Designing a nanobody against a Hyphomicrobiales DNA-binding protein

The target, a DNA-binding protein from Hyphomicrobiales (possibly one domain of it): MQTIADIFDAFGGSSAVARVLGVGASTASEMKRRGNIPPKYWMGIVEGAKRLDLPGVTYEALAKIHAGAVGGAPGAVSDQAPEASEAAQ

The starting nanobody, numbered sequentially along the chain: QVQLVESGGGLVQPGGSLRLSCAASGSIFIFNLMGWYRQAPGEQRESVASMFSKGTTNYADSVKGRFTISRDNAKNTVALQMNSLKPEDTAVYYCHALDLEGLSSTKYWGQGTQVTVSS

Backbone model:
Amino acid sequence: MQTIADIFDAFGGSSAVARVLGVGASTASEMKRRGNIPPKYWMGIVEGAKRLDLPGVTYEALAKIHAGAVGGAPGAVSDQAPEASEAAQ
Amino acid sequence: QVQLVESGGGLVQPGGSLRLSCAASGSIFIFNLMGWYRQAPGEQRESVASMFSKGTTNYADSVKGRFTISRDNAKNTVALQMNSLKPEDTAVYYCHALDLEGLSSTKYWGQGTQVTVSS
């Protein structure tokens, strides 16, 4: 997993992610378009992937993708690396 | 209805190569995930390599750099190129496919093909 789009493709698209998270279709489409999943949704993403048996959708993958965005661009800075590290333990 | 058929297993010397193939029949759609699992005697079945329909791959750490997964979505086939084989790669290799439907998944398994790495 290298991008947010890769995560969405693993689930089968924005409609599938919306159903997994229990959010509106536009909310999921906006996450994909912006390349950012707010940290409040990370547990839903990881647990949904486990339930569906989707490999490579992990807290580490999410943290790496978002850390890359912080390092390269100012925008999507809902960096939860410290919080995600605590949750992963 | 959906059947996964593996081929290409066999006996090979350490350091050798094999290419496994798997074809899916009875399906008119592209699986969300296709991949390979293996099970050695006395061990649990483990994931080896997988590929999503859009090309994202995952490998077990023990095979990274030695194995390469590929897919042909138009033919509903998946292949595993296994290089630099070691005795610990000896196992039954199973083709696996996964289709997503709503909040659940449907999983498909092949019958398995034996890979033996021995002098």
């Amino acid at each position: 997993m290298q991008t947010i789009a890769d995560i969405f493709d693993a689930f089968g698209g924005s409609s599938a992610v919306a159903r997994v998270l229990g959010v509106g279709a536009s909310t999921a489409s906006e996450m994909k378009r912006r390349g950012n999943i707010p940290p409040k949704y990370w547990m839903g993403i990881v647990e949904g992937a486990k339930r569906l048996d989707l490999p490579g959708v992990t807290y580490e993958a999410l943290a790496k993708i978002h850390a890359g965005a912080v390092g390269g661009a100012p925008g999507a800075v809902s960096d939860q690396a410290p919080e995600a590290s605590e949750a992963a333990q | 209805q959906v059947q996964l058929v593996e081929s290409g297993g066999g006996l090979v010397q350490p350091g050798g190569s094999l290419r496994l193939s798997c074809a899916a029949s009875g399906s008119i759609f592209i699986f969300n995930l296709m991949g390979w699992y293996r099970q050695a005697p006395g061990e649990q079945r483990e994931s080896v390599a997988s590929m999503f329909s859009k090309g994202t791959t995952n490998y077990a750490d023990s095979v990274k750099g030695r194995f390469t997964i590929s897919r042909d979505n138009a033919k509903n086939t998946v292949a595993l190129q296994m290089n630099s084989l070691k005795p610990e790669d000896t196992a039954v290799y199973y083709c696996h496919a996964l289709d997503l439907e709503g909040l659940s998944s449907t999983k498909y398994w092949g019958q398995g093909t034996q890979v033996t790495v021995s002098s």

All structures and binding outcomes here are computed predictions, and none comes from an experiment.

1. Q: In the nanobody's CDR2 loop, F52 rests against the target's M1, A10, L54 and P55. What does F52W do? A: It is predicted to weaken binding sharply compared with the starting design, which remains the parent. The candidate has no reliable docking arrangement, so its contacts are unknown. Tryptophan's double ring may be too large for a spot bordered by four target residues.

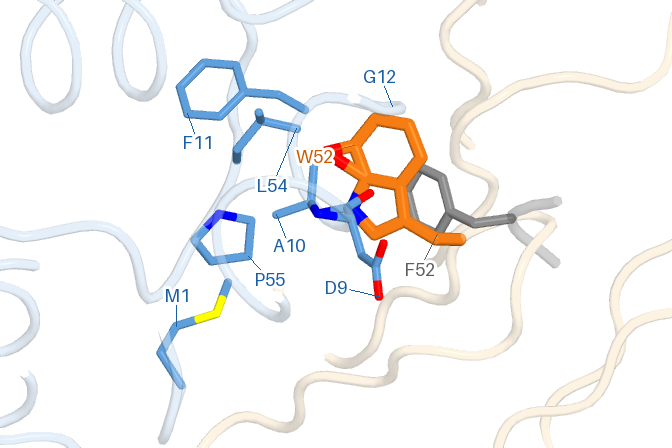
F52W beside target M1, A10, L54 and P55, with the old side chain in gray, the new one in orange and target residues in blue. In every panel, a dashed line is a polar contact in that particular model; the discussion ignores those that don't recur across predictions.

2. Q: L100, in CDR3, meets a hydrophobic patch formed by the target's F11, L52 and L54. How does L100Y fare? A: It ranks lower than the parent. Tyrosine keeps those contacts and hydrogen-bonds to the backbone of target A10, while binder T56 gains a hydrogen bond to target D9. However, binder L98 loses target D53, and binder L103 loses target R19. The larger, more polar side chain probably unsettles the rest of the loop.

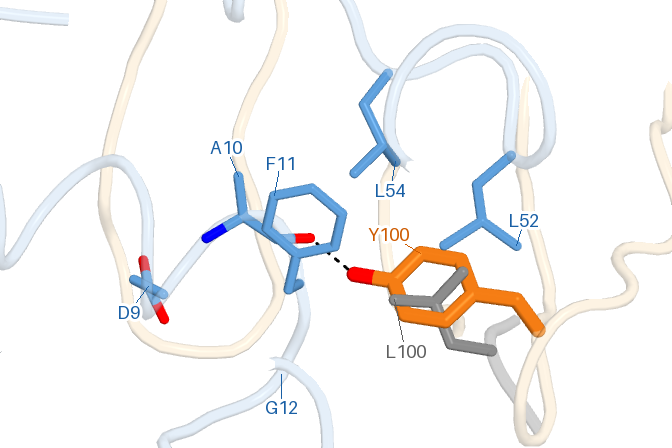
L100Y with target A10, F11, L52 and L54.

3. Q: What if the same leucine, against target F11, L52 and L54, is changed by L100E? A: The result is a large predicted loss, with no dependable model of the complex. Burying a carboxylate among nonpolar side chains is costly, and this patch likely prefers a plain hydrocarbon.

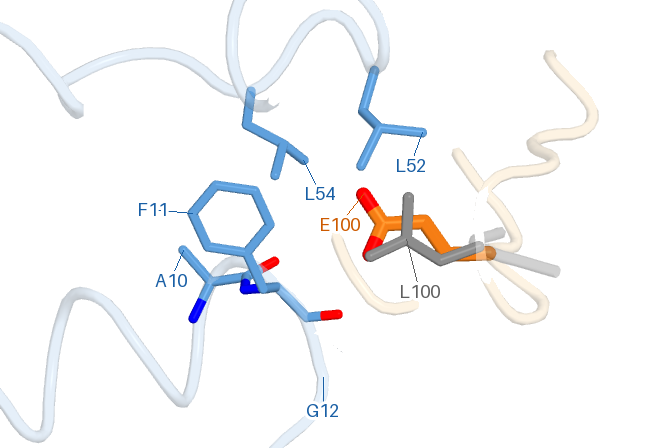
L100E overlaid on the parent's pose, near target F11, L52 and L54.

4. Q: F52M puts a flexible chain in place of the ring that touches target M1, A10, L54 and P55. What follows? A: Affinity is expected to fall steeply, and the nanobody's placement becomes uncertain. Methionine is hydrophobic, but it may lack the broad, rigid face that lets phenylalanine cover several residues at once.

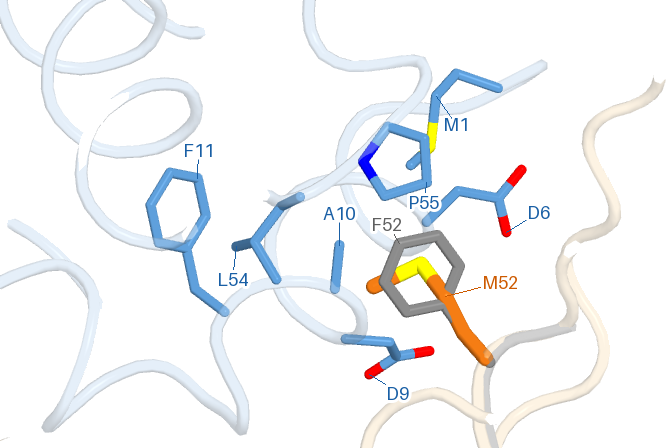
F52M overlaid on the parent's pose, near target M1, A10, L54 and P55.

5. Q: CDR3's L103 lies against the target's R19 and V20. What is the effect of L103V? A: It is predicted to weaken binding. Valine still meets R19 but no longer reaches V20. Its shorter reach could matter, as could its branching next to the backbone, which restricts the shapes a loop can take.

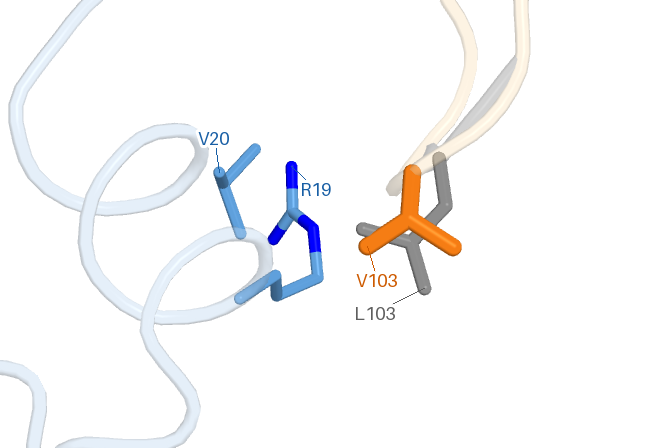
L103V with target R19 and V20.

6. Q: T56, in CDR2, contacts the target's M1. How does T56F compare with the parent? A: It ranks far lower, and no trustworthy bound structure emerges. A phenyl ring can pair well with methionine, but here it may crowd the interface. The mutation also removes a hydroxyl near the target's acidic D6 and D9.

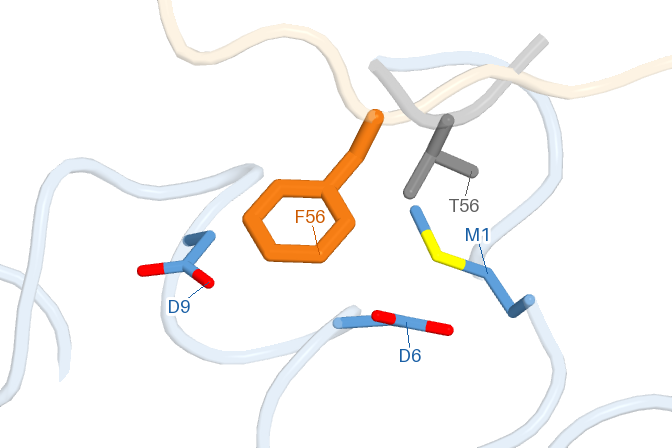
T56F with target M1, D6 and D9.

7. Q: Back at the leucine touching target R19 and V20, what does L103E bring? A: Predicted binding is essentially unchanged, and the parent stays. Glutamate only grazes target R19 and L52, forming no salt bridge. Since it gives up the V20 contact at no clear cost, that contact alone seems unlikely to explain the valine result.

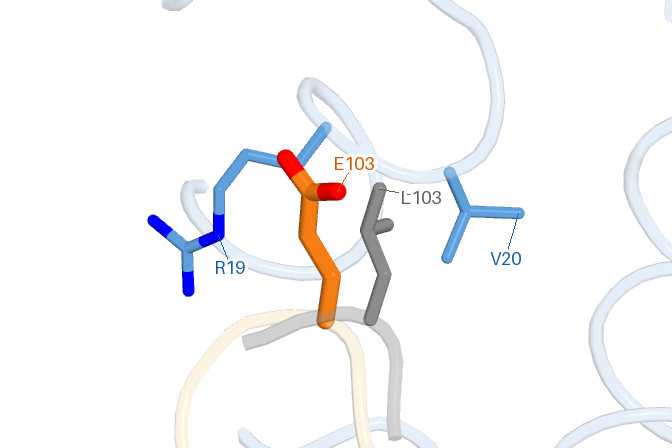
L103E with target R19 and V20.

8. Q: F52L offers a branched aliphatic side chain where the ring meets target M1, A10, L54 and P55. How does it do? A: It is expected to reduce affinity, though less severely than tryptophan or methionine. Again the bound arrangement is uncertain. Leucine may mimic part of the ring's shape without filling the same space.

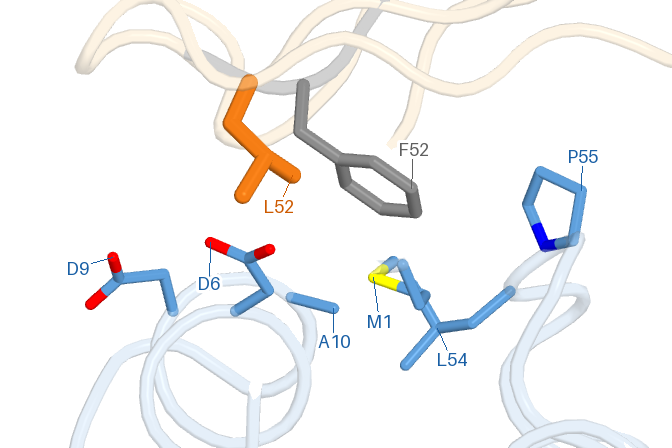
F52L with target M1, A10, L54 and P55.

9. Q: The small S105 in CDR3 sits against the target's L52. What happens with S105Y? A: This candidate is a predicted loss and cannot be placed on the target with confidence. Tyrosine could offer a leucine more nonpolar surface, but there may be too little room where the loop passes so close.

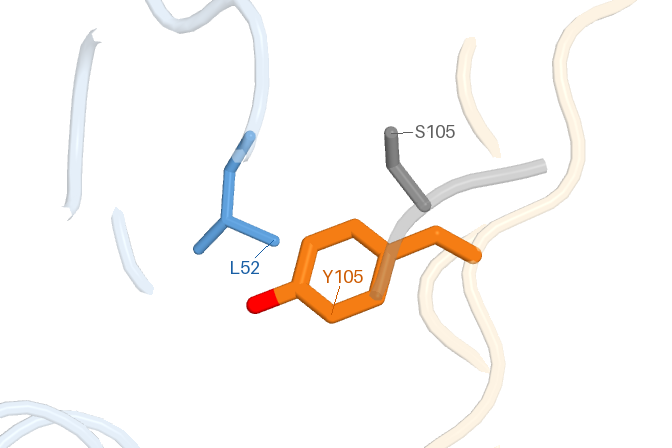
S105Y overlaid on the parent's pose, near target L52.

10. Q: L33, in CDR1, contacts the target's P55. Where does L33W rank? A: It ranks below the parent, without a convincing model of the complex. Tryptophan often stacks well on proline, but binder F52 already leans on this one, and a second ring may compete for the space.

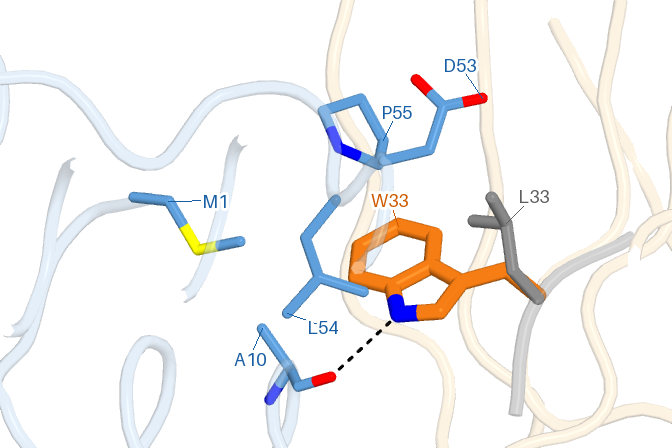
L33W with target P55 and the nearby M1, A10, D53 and L54.

11. Q: K54, in the binder's CDR2, lies against the target's D9. What does K54L change? A: It is predicted to strengthen binding greatly, and this candidate becomes the parent. Leucine still rests on D9, and its backbone now hydrogen-bonds to that residue. Binder F52 also gains contact with D9, and binder T56 adds hydrogen bonds to it, including one through the backbone. Lysine looks like a natural partner for aspartate, yet it had no salt bridge here. Leucine plausibly lets the whole loop settle more closely around D9.

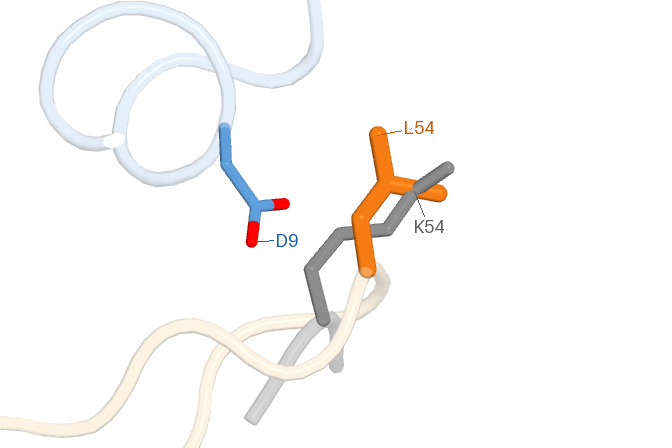
K54L with target D9.

12. Q: In the new parent, CDR2's N58 only brushes the target's M1, P55 and G56. What comes of N58V? A: It is expected to enhance affinity, so it joins K54L in the parent. Valine makes fuller contact with target P55 and G56. A compact nonpolar group probably suits this proline and glycine surface better than an amide with no hydrogen bond to the target.

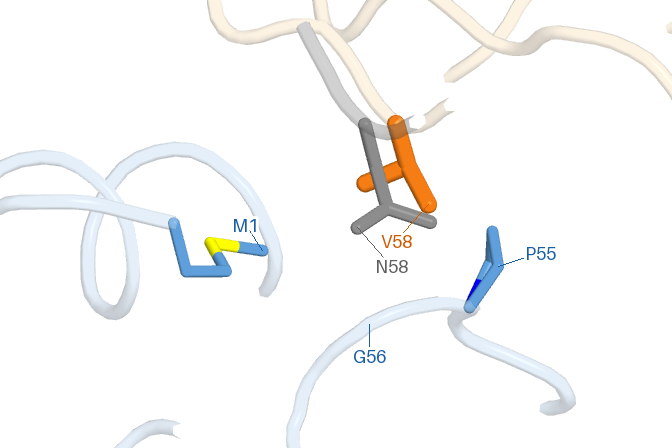
N58V with target M1, P55 and G56.

13. Q: CDR3's L98 rests on the target's D53 and L54. How does L98Y turn out? A: It is predicted to weaken binding and is not kept. Tyrosine touches D53 and hydrogen-bonds to both its side chain and its backbone, but no longer meets target L54. Meanwhile, binder L100 loses contact with target L52, and binder S105 loses a hydrogen bond to that residue's backbone. As with L100Y, new hydrogen bonds seem to come at the expense of CDR3's overall fit.

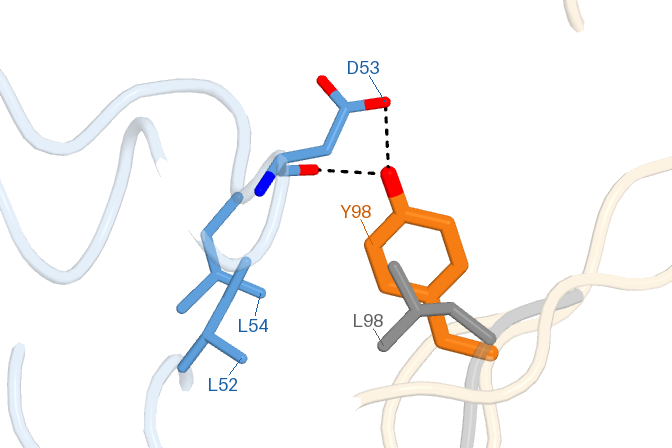
L98Y with target L52, D53 and L54.

14. Q: The binder's L54 now touches target D9 and hydrogen-bonds to it through the backbone. What about L54Y? A: It ranks far lower, so leucine stays. Tyrosine preserves both interactions with D9, and binder V58 even gains a contact with target M1. The contacts do not explain this large predicted loss.

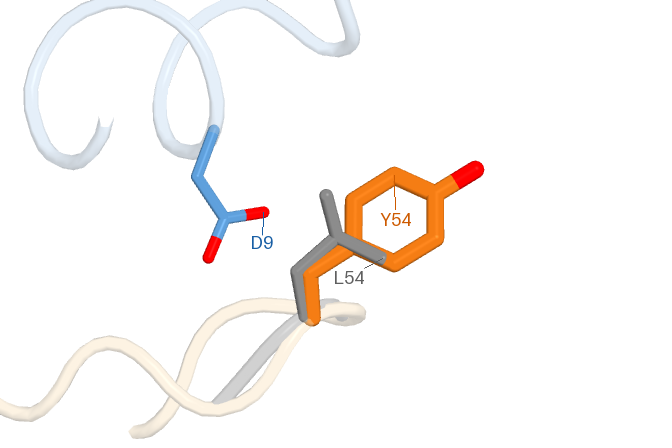
L54Y with target D9.

15. Q: In this parent, binder F52 touches target D9 as well as M1, A10, L54 and P55. What does F52I do? A: It is expected to reduce affinity considerably, and the model offers no secure placement. Isoleucine is strongly hydrophobic, but its bulk sits near the backbone and probably cannot stand in for a flat ring.

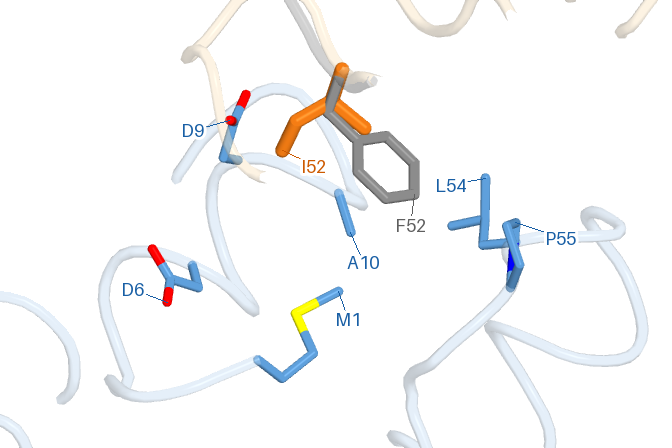
F52I overlaid on the parent's pose, near target M1, D9, A10, L54 and P55.

16. Q: The binder's S53, in CDR2, makes only glancing contact with target D9. What is the result of S53R? A: It is a predicted gain and is carried into the parent alongside K54L and N58V. Arginine also just skims D9, with no salt bridge, so direct contacts do not account for the result. Longer-range attraction to the target's nearby acidic residues is one possibility.

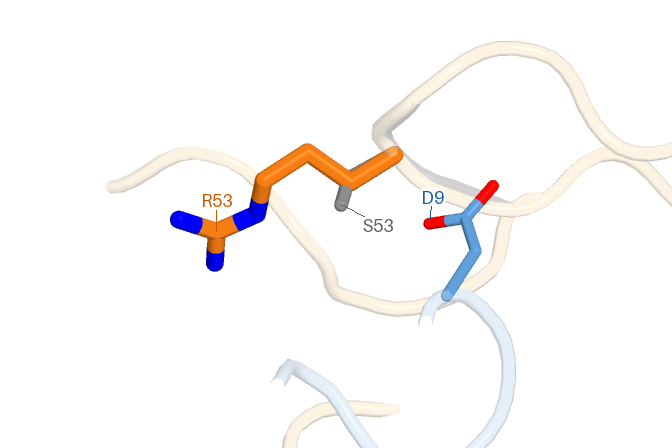
S53R with target D9.

17. Q: F52K places a positive charge where the ring meets target M1, D9, A10, L54 and P55. How does it compare? A: It ranks far below the parent, has no well-defined bound position and is dropped. Although D9 is close, most of this site is nonpolar, and lysine probably loses the ring's close fit while paying to bury a charge.

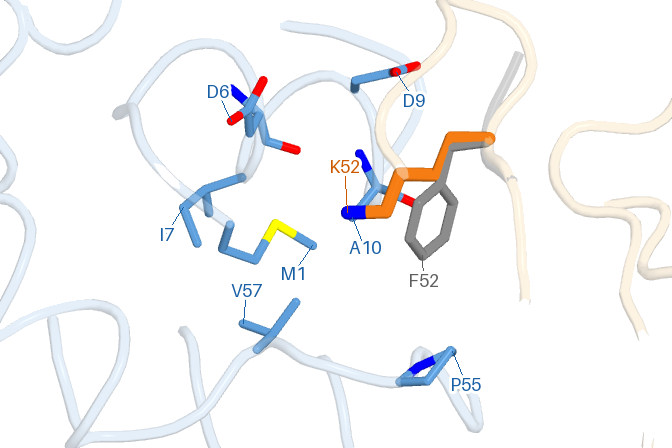
F52K overlaid on the parent's pose, near target M1, D6, D9, A10 and P55.

The best design carries S53R, K54L and N58V, all in CDR2. It ranks far higher than the starting nanobody, and its interface is predicted with confidence.

Its sequence: QVQLVESGGGLVQPGGSLRLSCAASGSIFIFNLMGWYRQAPGEQRESVASMFRLGTTVYADSVKGRFTISRDNAKNTVALQMNSLKPEDTAVYYCHALDLEGLSSTKYWGQGTQVTVSS

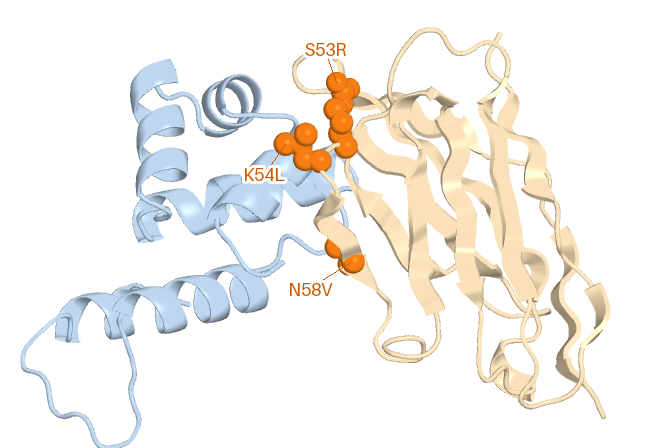
The final complex, with the target in pale blue, the binder in pale orange and the side chains that differ from the start as orange spheres.

So what does this target want? The predictions favor phenylalanine at binder position 52, spanning target M1, D9, A10, L54 and P55. All five replacements rank lower. Around that ring, they favor a CDR2 that cradles target D9 with backbone hydrogen bonds from binder L54, G55 and T56, while the T56 side chain bonds to target D6 and D9. Leucine is preferred at binder position 54 and arginine at 53, although the contacts leave those preferences partly unexplained. Binder V58 and L33 supply modest nonpolar side chains against target P55, and binder N32 hydrogen-bonds to the backbone of target A10.

In CDR3, the predictions favor leucines at 98 and 100, covering target F11, L52, D53 and L54, and a small serine at 105 that hydrogen-bonds to the backbone of target L52. Binder K107 forms a salt bridge with target D53, though its importance is untested. Binder position 103 accepts leucine or glutamate more readily than valine.

The predictions argue against charges at binder positions 52 and 100, and against added aromatic bulk, which ranks lower at 33, 52, 54, 56, 98, 100 and 105. Extra hydrogen bonds appear not to pay when they cost the neighboring residues their fit.